Mutating a minibinder against a Thorarchaeota rubrerythrin-domain protein

The target is a rubrerythrin diiron-binding domain-containing protein from Candidatus Thorarchaeota, possibly just one domain of it. The site combines its N-terminal loop, two helical stretches and the loop that follows them.

Target sequence: MNLGTTGAIFTFALEREAKIGSFYSKYTELISNSSLRDAFELLMKEHEKRTRLLNRFRRENVTEMILEPIHDFDSEPFDIEITTPDTPDDSSLQENAIRIEESSQSFFMKASEKTTFLPEVSDEFKRLSTKAEKHISLLKSIS

Starting minibinder, 64 residues: SPKFTDEEINAAVAIAMAYRNGRIDPLPDALLAAFKEMTNEDLTAFFKRFFVAQEAQEEAERRQ

Predicted starting complex, target first:
Amino acid sequence: MNLGTTGAIFTFALEREAKIGSFYSKYTELISNSSLRDAFELLMKEHEKRTRLLNRFRRENVTEMILEPIHDFDSEPFDIEITTPDTPDDSSLQENAIRIEESSQSFFMKASEKTTFLPEVSDEFKRLSTKAEKHISLLKSIS
Amino acid sequence: SPKFTDEEINAAVAIAMAYRNGRIDPLPDALLAAFKEMTNEDLTAFFKRFFVAQEAQEEAERRQ
Repeated sequence: MNLGTTGAIFTFALEREAKIGSFYSKYTELISNSSLRDAFELLMKEHEKRTRLLNRFRRENVTEMILEPIHDFDSEPFDIEITTPDTPDDSSLQENAIRIEESSQSFFMKASEKTTFLPEVSDEFKRLSTKAEKHISLLKSIS
Repeated sequence: SPKFTDEEINAAVAIAMAYRNGRIDPLPDALLAAFKEMTNEDLTAFFKRFFVAQEAQEEAERRQ
């Protein structure tokens, strides 16, 4: 699906966040490695912060969200798909979290590139992409 | 939870499309007030339907 307005970008971002929140809510307590569980708790809090920020920016910019067309931003590569067994181990949960954060990094980088006409919005998307890079590094550092 | 009915959201979308298309200007005060009262769920419904309406219009224009 083509994300044809800034409002569509924010709405899809919030749909992504809902799936991310469901993942961390479902699996964090199943993790046995304490460092990985602490990382998941942090990432759940970061997800909640992103959700509040995305809702705030969309609300504060509604008029601008409906006017400027956006081209060549297909949502399909950024859909959240989580494939875990009923009783996943720490390694599979860590791999899924890394994939989620890699997807977020790519999505927010593209969202930043597509919204340069709204500099505050674009800068915030870039900041979110940079944070996702740090989250990937955190997750990869845990053994 | 939503505060606006489907009918009210659809009406808001129609007005916003008219504004985007230059058929009305400025955006009516009633719609601006509605945006302030919309919950996050109402805004999501609004933007999803606005995007669908925009895509349908662009597709119709390509066929002409």

All structures and outcomes here come from prediction rather than measurement, and real binding may differ.

At the start, binder helix 3 runs along the site, with N40 by the target's N55, R58 and R59, and F51 by its M1, N2 and A8. Binder helices 1 and 2 meet the target between R59 and L67. Each round mutates the reference, the best design so far, and is compared with it.

Computed for N40D: tighter binding to the target. This helix 3 residue still rests against the target's N55 and keeps its backbone hydrogen bond to R58, while its hydrogen bond to R59 becomes a salt bridge. A negative charge beside two arginines plausibly helps, though that need not make it essential. N40D enters the reference.

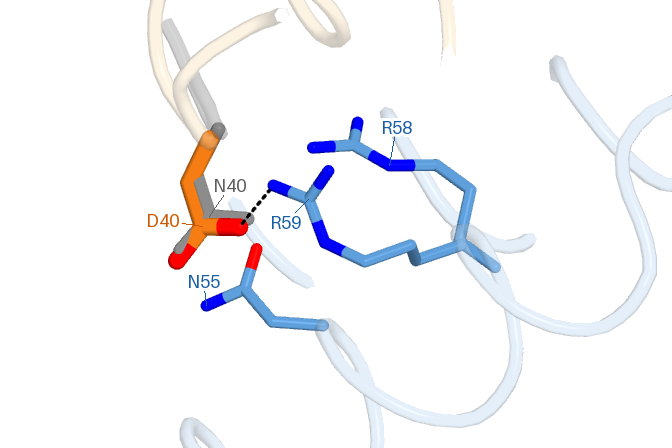
N40D by the target's N55, R58 and R59, with the old side chain gray, the new one orange and target residues blue. Only one of the repeated predictions is pictured each time, with dashes for its possible hydrogen bonds; the text goes by what most predictions agree on, which may be fewer bonds.

As far as predicted binding goes, Q54A is detrimental. The helix 3 glutamine only grazes the target's G4 and T5, and alanine makes no lasting contact. Elsewhere, binder A16 gains the target's I66, but binder Y19, L43 and F46 lose T63, R59 and I66, respectively. Q54 may help seat the binder, and it stays.

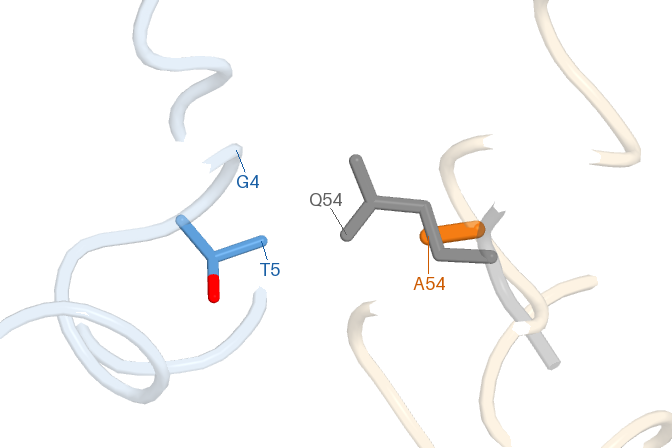
Q54A with the target's G4 and T5.

Logged A12L with F51N. Predicted affinity for the target: greatly improved. Position 12, in helix 1, has no stable target contact either way. In helix 3, F51 lies against the target's M1, N2, L3 and A8, whereas asparagine keeps A8 and hydrogen-bonds to the backbone of N2 and G4. Binder Q54 also bonds to the G4 backbone, and binder T44 and F50 reach T11 and T5. Binder Y19 loses T63, and F35 its backbone bond to R59. A small amide suits exposed loop backbone, but neither mutation can be credited alone. Both are carried forward.

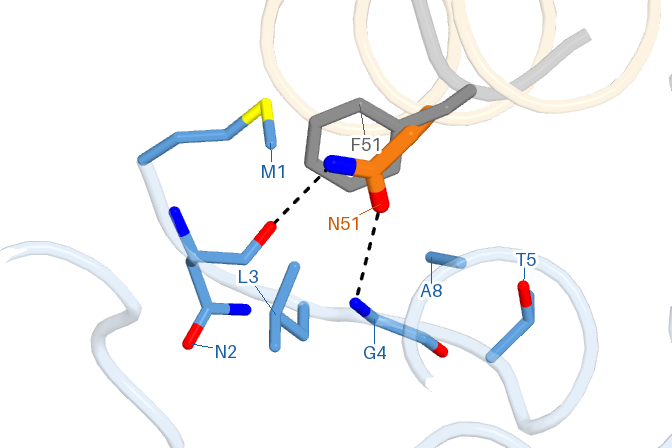
F51N with the target's M1, N2, L3, G4, T5 and A8.

A45R leaves modelled binding essentially unchanged. Neither residue at this helix 3 position engages the target, so the added length and charge appear to have no partner there. The reference keeps A45.

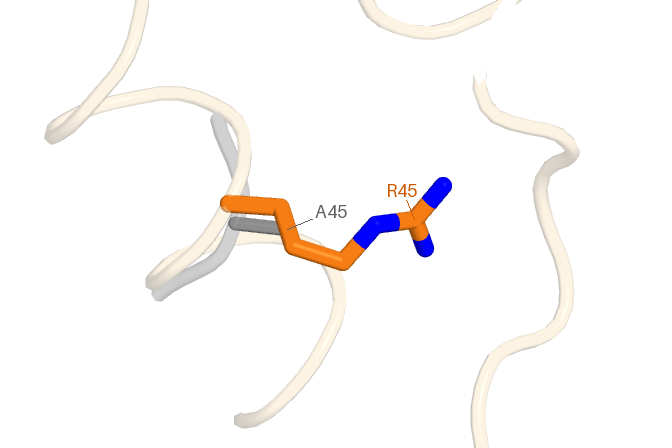
A45R, with no target residue close enough to draw.

Computed for L43I: about the same binding. Leucine in helix 3 leans on the target's R59, and isoleucine on both R58 and R59. Binder Y19 regains T63 and F35 its bond to R59, while binder T44 and K48 lose T11 and F47 loses V62. Either hydrophobic shape seems to suit the arginines' aliphatic stems. L43 stays.

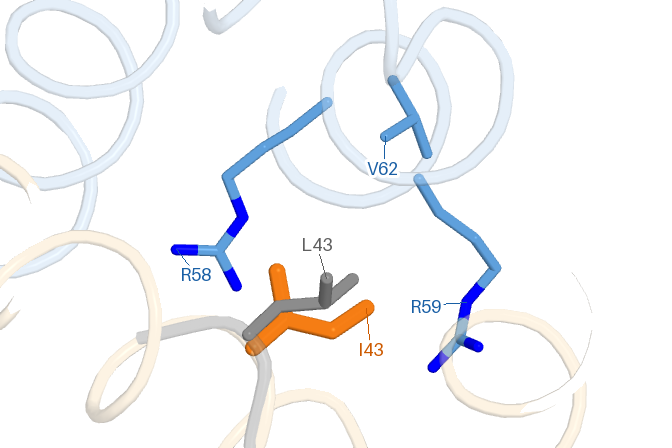
L43I with the target's R58, R59 and V62.

For predicted binding, L32K with N51R is strongly detrimental. L32, in helix 2, brushes the target's T63, and lysine loses even that. Arginine at 51 gives up the target's A8 and the bonds to the N2 and G4 backbone, touching only M1. Binder K48 also loses T11. The missing hydrogen bonds are a likely cause, but this round cannot separate the mutations. Neither is kept.

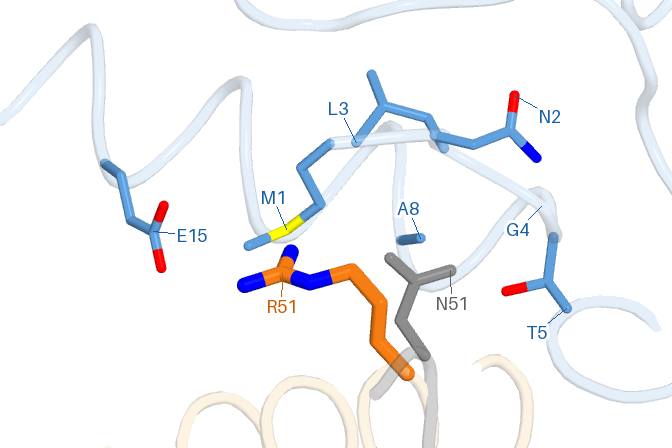
N51R with the target's M1, N2, L3, G4, T5, A8 and E15.

Logged L27T with D40I. Predicted affinity: roughly maintained. Loop position 27 touches the target's T63 as either residue. Isoleucine at 40 abandons the target's N55, R58 and R59 for L14. Binder M38 and L43 lose R59 and T44 loses T11, while binder L32 gains V62, and F35 gains I66 and a backbone bond to R58. The binder seems to settle differently, with new contacts offsetting the lost salt bridge. The reference stands.

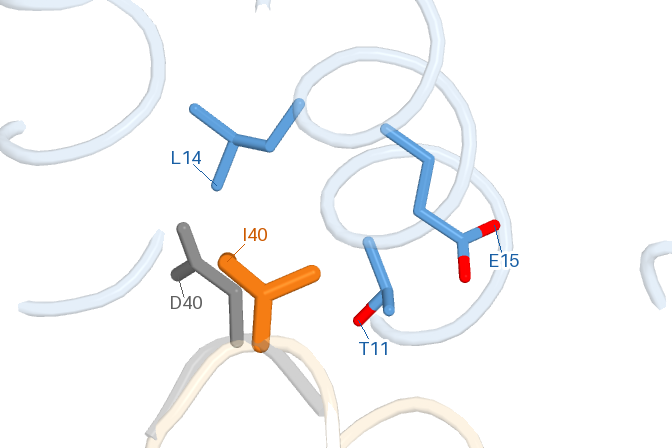
D40I with the target's T11, L14 and E15, the old binder laid onto the new pose.

N51R on its own sharply weakens predicted binding. Arginine again trades the target's N2, G4 and A8 for M1, and binder L27, F47 and F50 lose T63, V62 and T5, respectively. This mutation is therefore enough for a large loss without L32K. Arginine can donate hydrogen bonds, but is probably too long to place them where asparagine does. N51 stays.

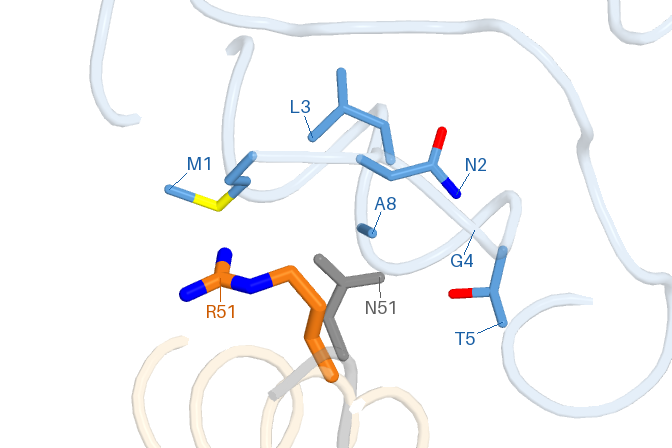
N51R with the target's M1, N2, L3, G4, T5 and A8.

Computed for M38P: much weaker binding. In the loop before helix 3, M38 hydrogen-bonds through its backbone to the target's R59. Proline merely sits against R59, and new contacts from binder L43 to R58 and V62 do not compensate. Since the previous set of mutations at 27 and 40 shed this bond harmlessly, proline's constraint on the loop may matter as well. M38 is retained.

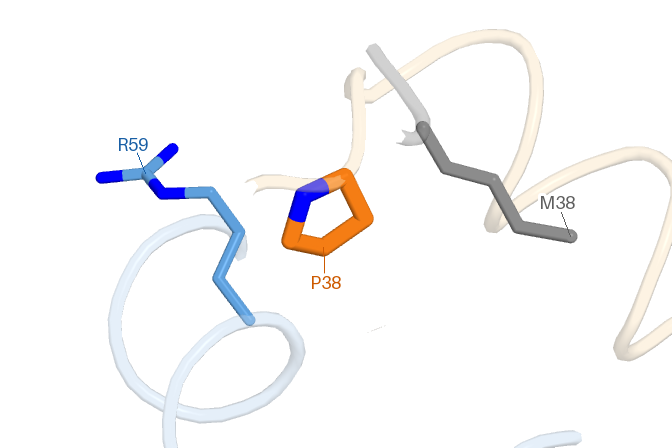
M38P with the target's R59.

As far as modelled binding goes, N51Y with E55K is very harmful. Tyrosine touches the target's M1 and keeps a bond to the N2 backbone, but loses G4 and A8. Further along helix 3, E55 skims the target's N2 and lysine does not engage. Binder Q54 loses its bond to G4, and T44 loses T11. A bulky ring may disturb the fit against the loop, though the lysine could share the blame. Both are dropped.

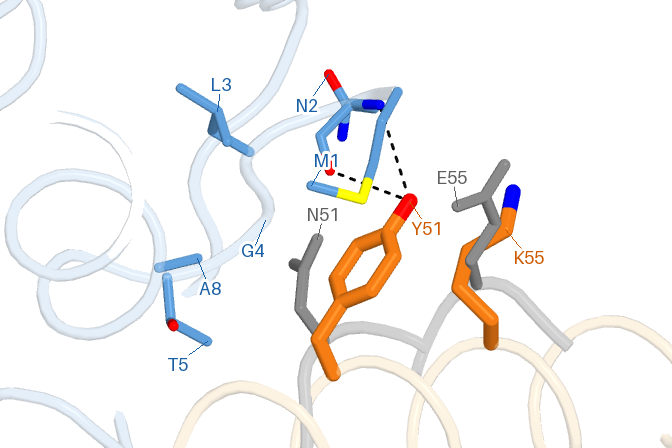
N51Y and E55K with the target's M1, N2, L3, G4, T5 and A8.

Logged K36Y. Expected affinity: maintained, more or less. Both side chains at this helix 2 position make only glancing contact with the target's R59, so exchanging a positive charge for a ring seems to matter little. K36 remains.

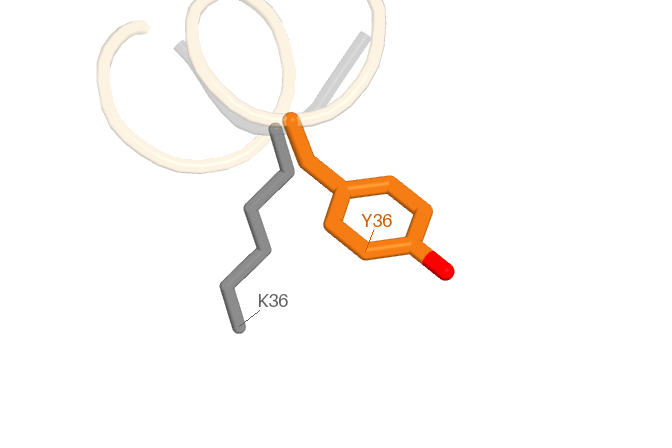
K36Y, with no target residue near enough to show.

T44S with N51R greatly weakens predicted binding. Serine in helix 3 preserves the hydrogen bond to the target's R58 but, lacking threonine's methyl group, loses T11. R51 once more reaches only the target's M1. Binder F35 regains its bond to R59, and F47 loses V62. N51R alone already gives a large loss, so the effect of serine is unresolved. Neither is adopted.

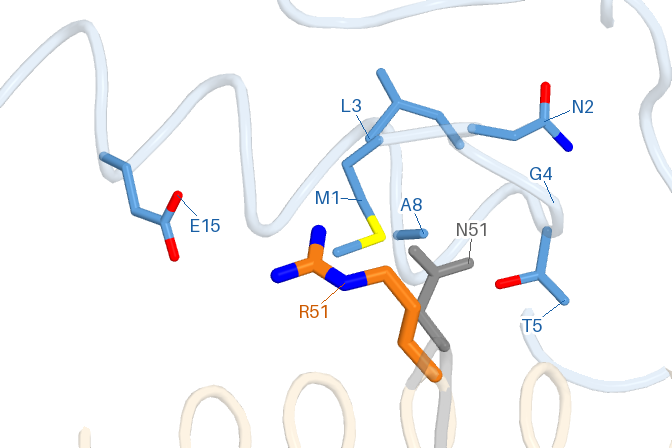
N51R with the target's M1, N2, L3, G4, T5, A8 and E15.

Computed for Y19R: weaker binding. The helix 1 tyrosine covers the target's I66 and L67, while arginine retains only L67. A broad ring probably fits this hydrophobic pair better than a flexible, charged chain. Y19 stays.

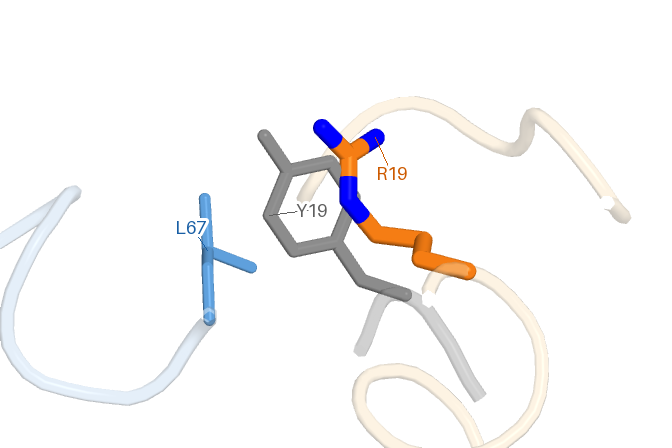
Y19R with the target's L67, the old binder laid onto the new pose.

In terms of predicted binding, F50G is about neutral. The helix 3 phenylalanine lies against the target's T5 and I66, and glycine touches neither. The contacts do not explain why losing a whole ring costs so little. The reference keeps F50.

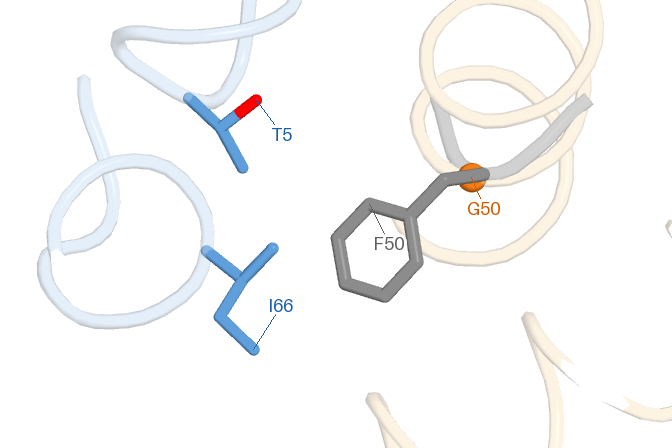
F50G with the target's T5 and I66.

Logged T44L. Predicted affinity: much worse. Leucine holds on to the target's T11 but has no hydroxyl for the hydrogen bond to R58. Binder N51 also loses its bond to the G4 backbone. The missing hydroxyl, the extra bulk or both may unsettle helix 3. T44 is retained.

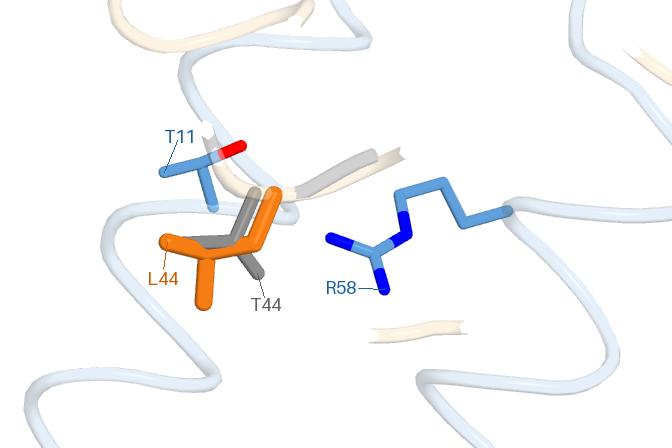
T44L with the target's T11 and R58.

D40E leaves computed binding about where it is. Glutamate keeps the contact with the target's N55 and the backbone bond to R58, and exchanges the R59 salt bridge for a hydrogen bond to N55. As with isoleucine here, that salt bridge appears replaceable when other contacts form. D40 stays.

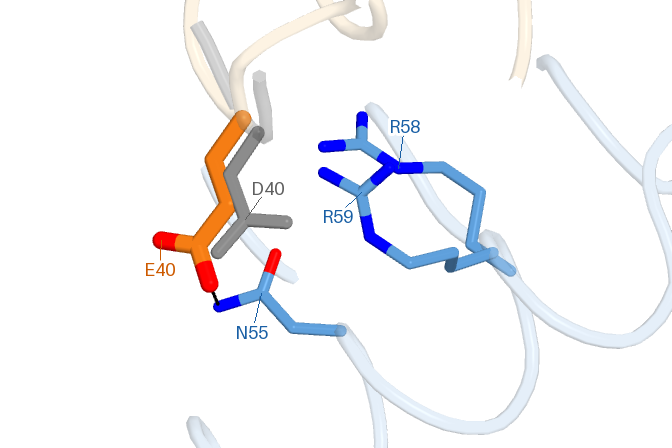
D40E with the target's N55, R58 and R59.

Computed for D40T with Q54T: far weaker binding. T40 keeps only the backbone bond to the target's R58, losing N55 and R59. T54 loses both its contact and its hydrogen bond with the target's G4, and just grazes T5. Binder T44 loses T11 too. Helix 3 may suffer from losing its grip at two distant points, but the share of each mutation is unknown. Both are discarded.

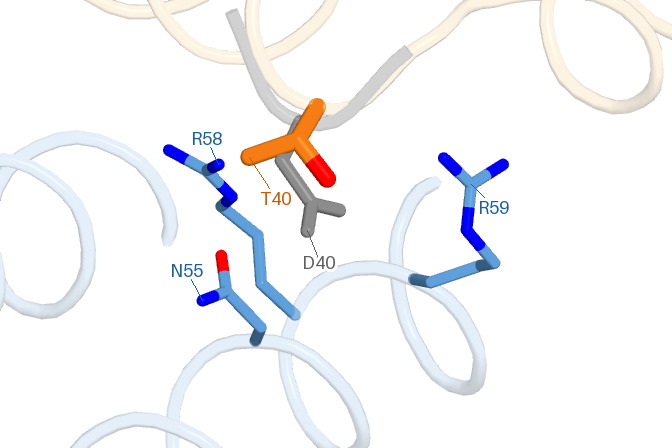
D40T with the target's N55, R58 and R59.

As far as predicted binding goes, E55L is beneficial. Where glutamate only skims the target's N2, leucine settles against it, with no other contacts changing. An uncharged, helix-friendly side chain may cover this edge of the site more easily than one that prefers water. E55L joins the reference.

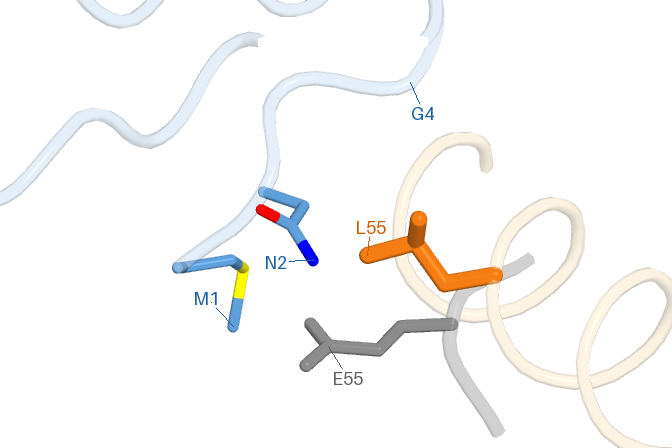
E55L with the target's M1, N2 and G4.

Logged L43Q with F46H. Predicted affinity: greatly worsened. In the reference, these helix 3 residues rest on the target's R59 and I66, respectively. The variant cannot be placed reliably on the target, so its contacts are unknown. Making both positions more polar may weaken the interface or the binder's own fold, and neither mutation can be singled out. Both are left out.

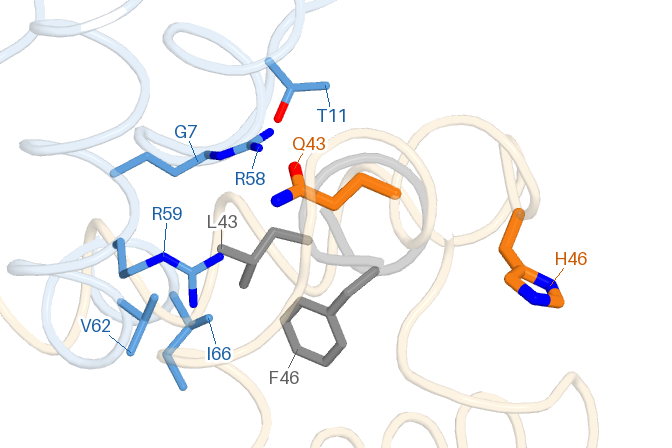
L43Q and F46H with the target's G7, T11, R58, R59, V62 and I66, the variant laid onto the earlier design's pose.

The best design overall carries A12L, N40D, F51N and E55L. It is predicted to bind far better than the start, and its interface is modelled with confidence.

Final sequence: SPKFTDEEINALVAIAMAYRNGRIDPLPDALLAAFKEMTDEDLTAFFKRFNVAQLAQEEAERRQ

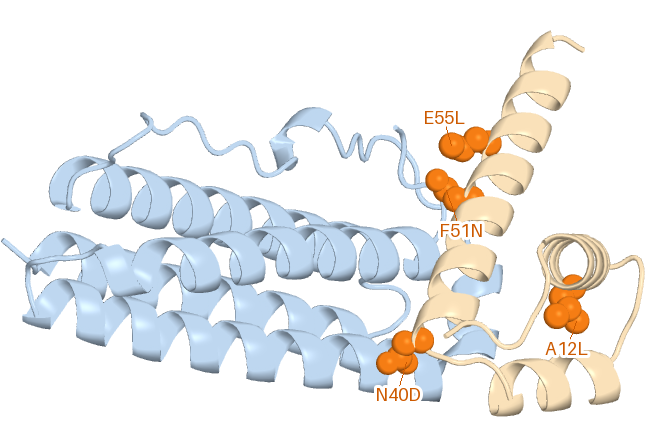
The whole final complex, with the target pale blue, the binder pale orange and side chains that differ from the start as orange spheres.

At the target's N-terminal loop, the predictions favor small, well-placed hydrogen bonding groups: binder N51 for the backbone of N2 and G4, in a design that also carries L12. They favor keeping glutamine at binder position 54 and placing leucine at 55, against the target's N2. Near the target's R58 and R59, they favor threonine at 44, an unconstrained loop backbone at 38, and aspartate at 40, where glutamate does about as well.

Along the target's R59 to L67 stretch, the predictions favor hydrophobic cover from the binder: leucine or isoleucine at 43, tyrosine at 19 and, less certainly, phenylalanine at 46. Binder F47, against the target's G7, R58, V62 and M65, and K48, paired with E15, also carry the modelled interface but are never varied. Binder positions 36, 45 and 50 tolerate the substitutions tried. The predictions argue against arginine at 51 or 19, proline at 38, leucine at 44 and alanine at 54, and against the pairs N51Y with E55K, D40T with Q54T, and L43Q with F46H.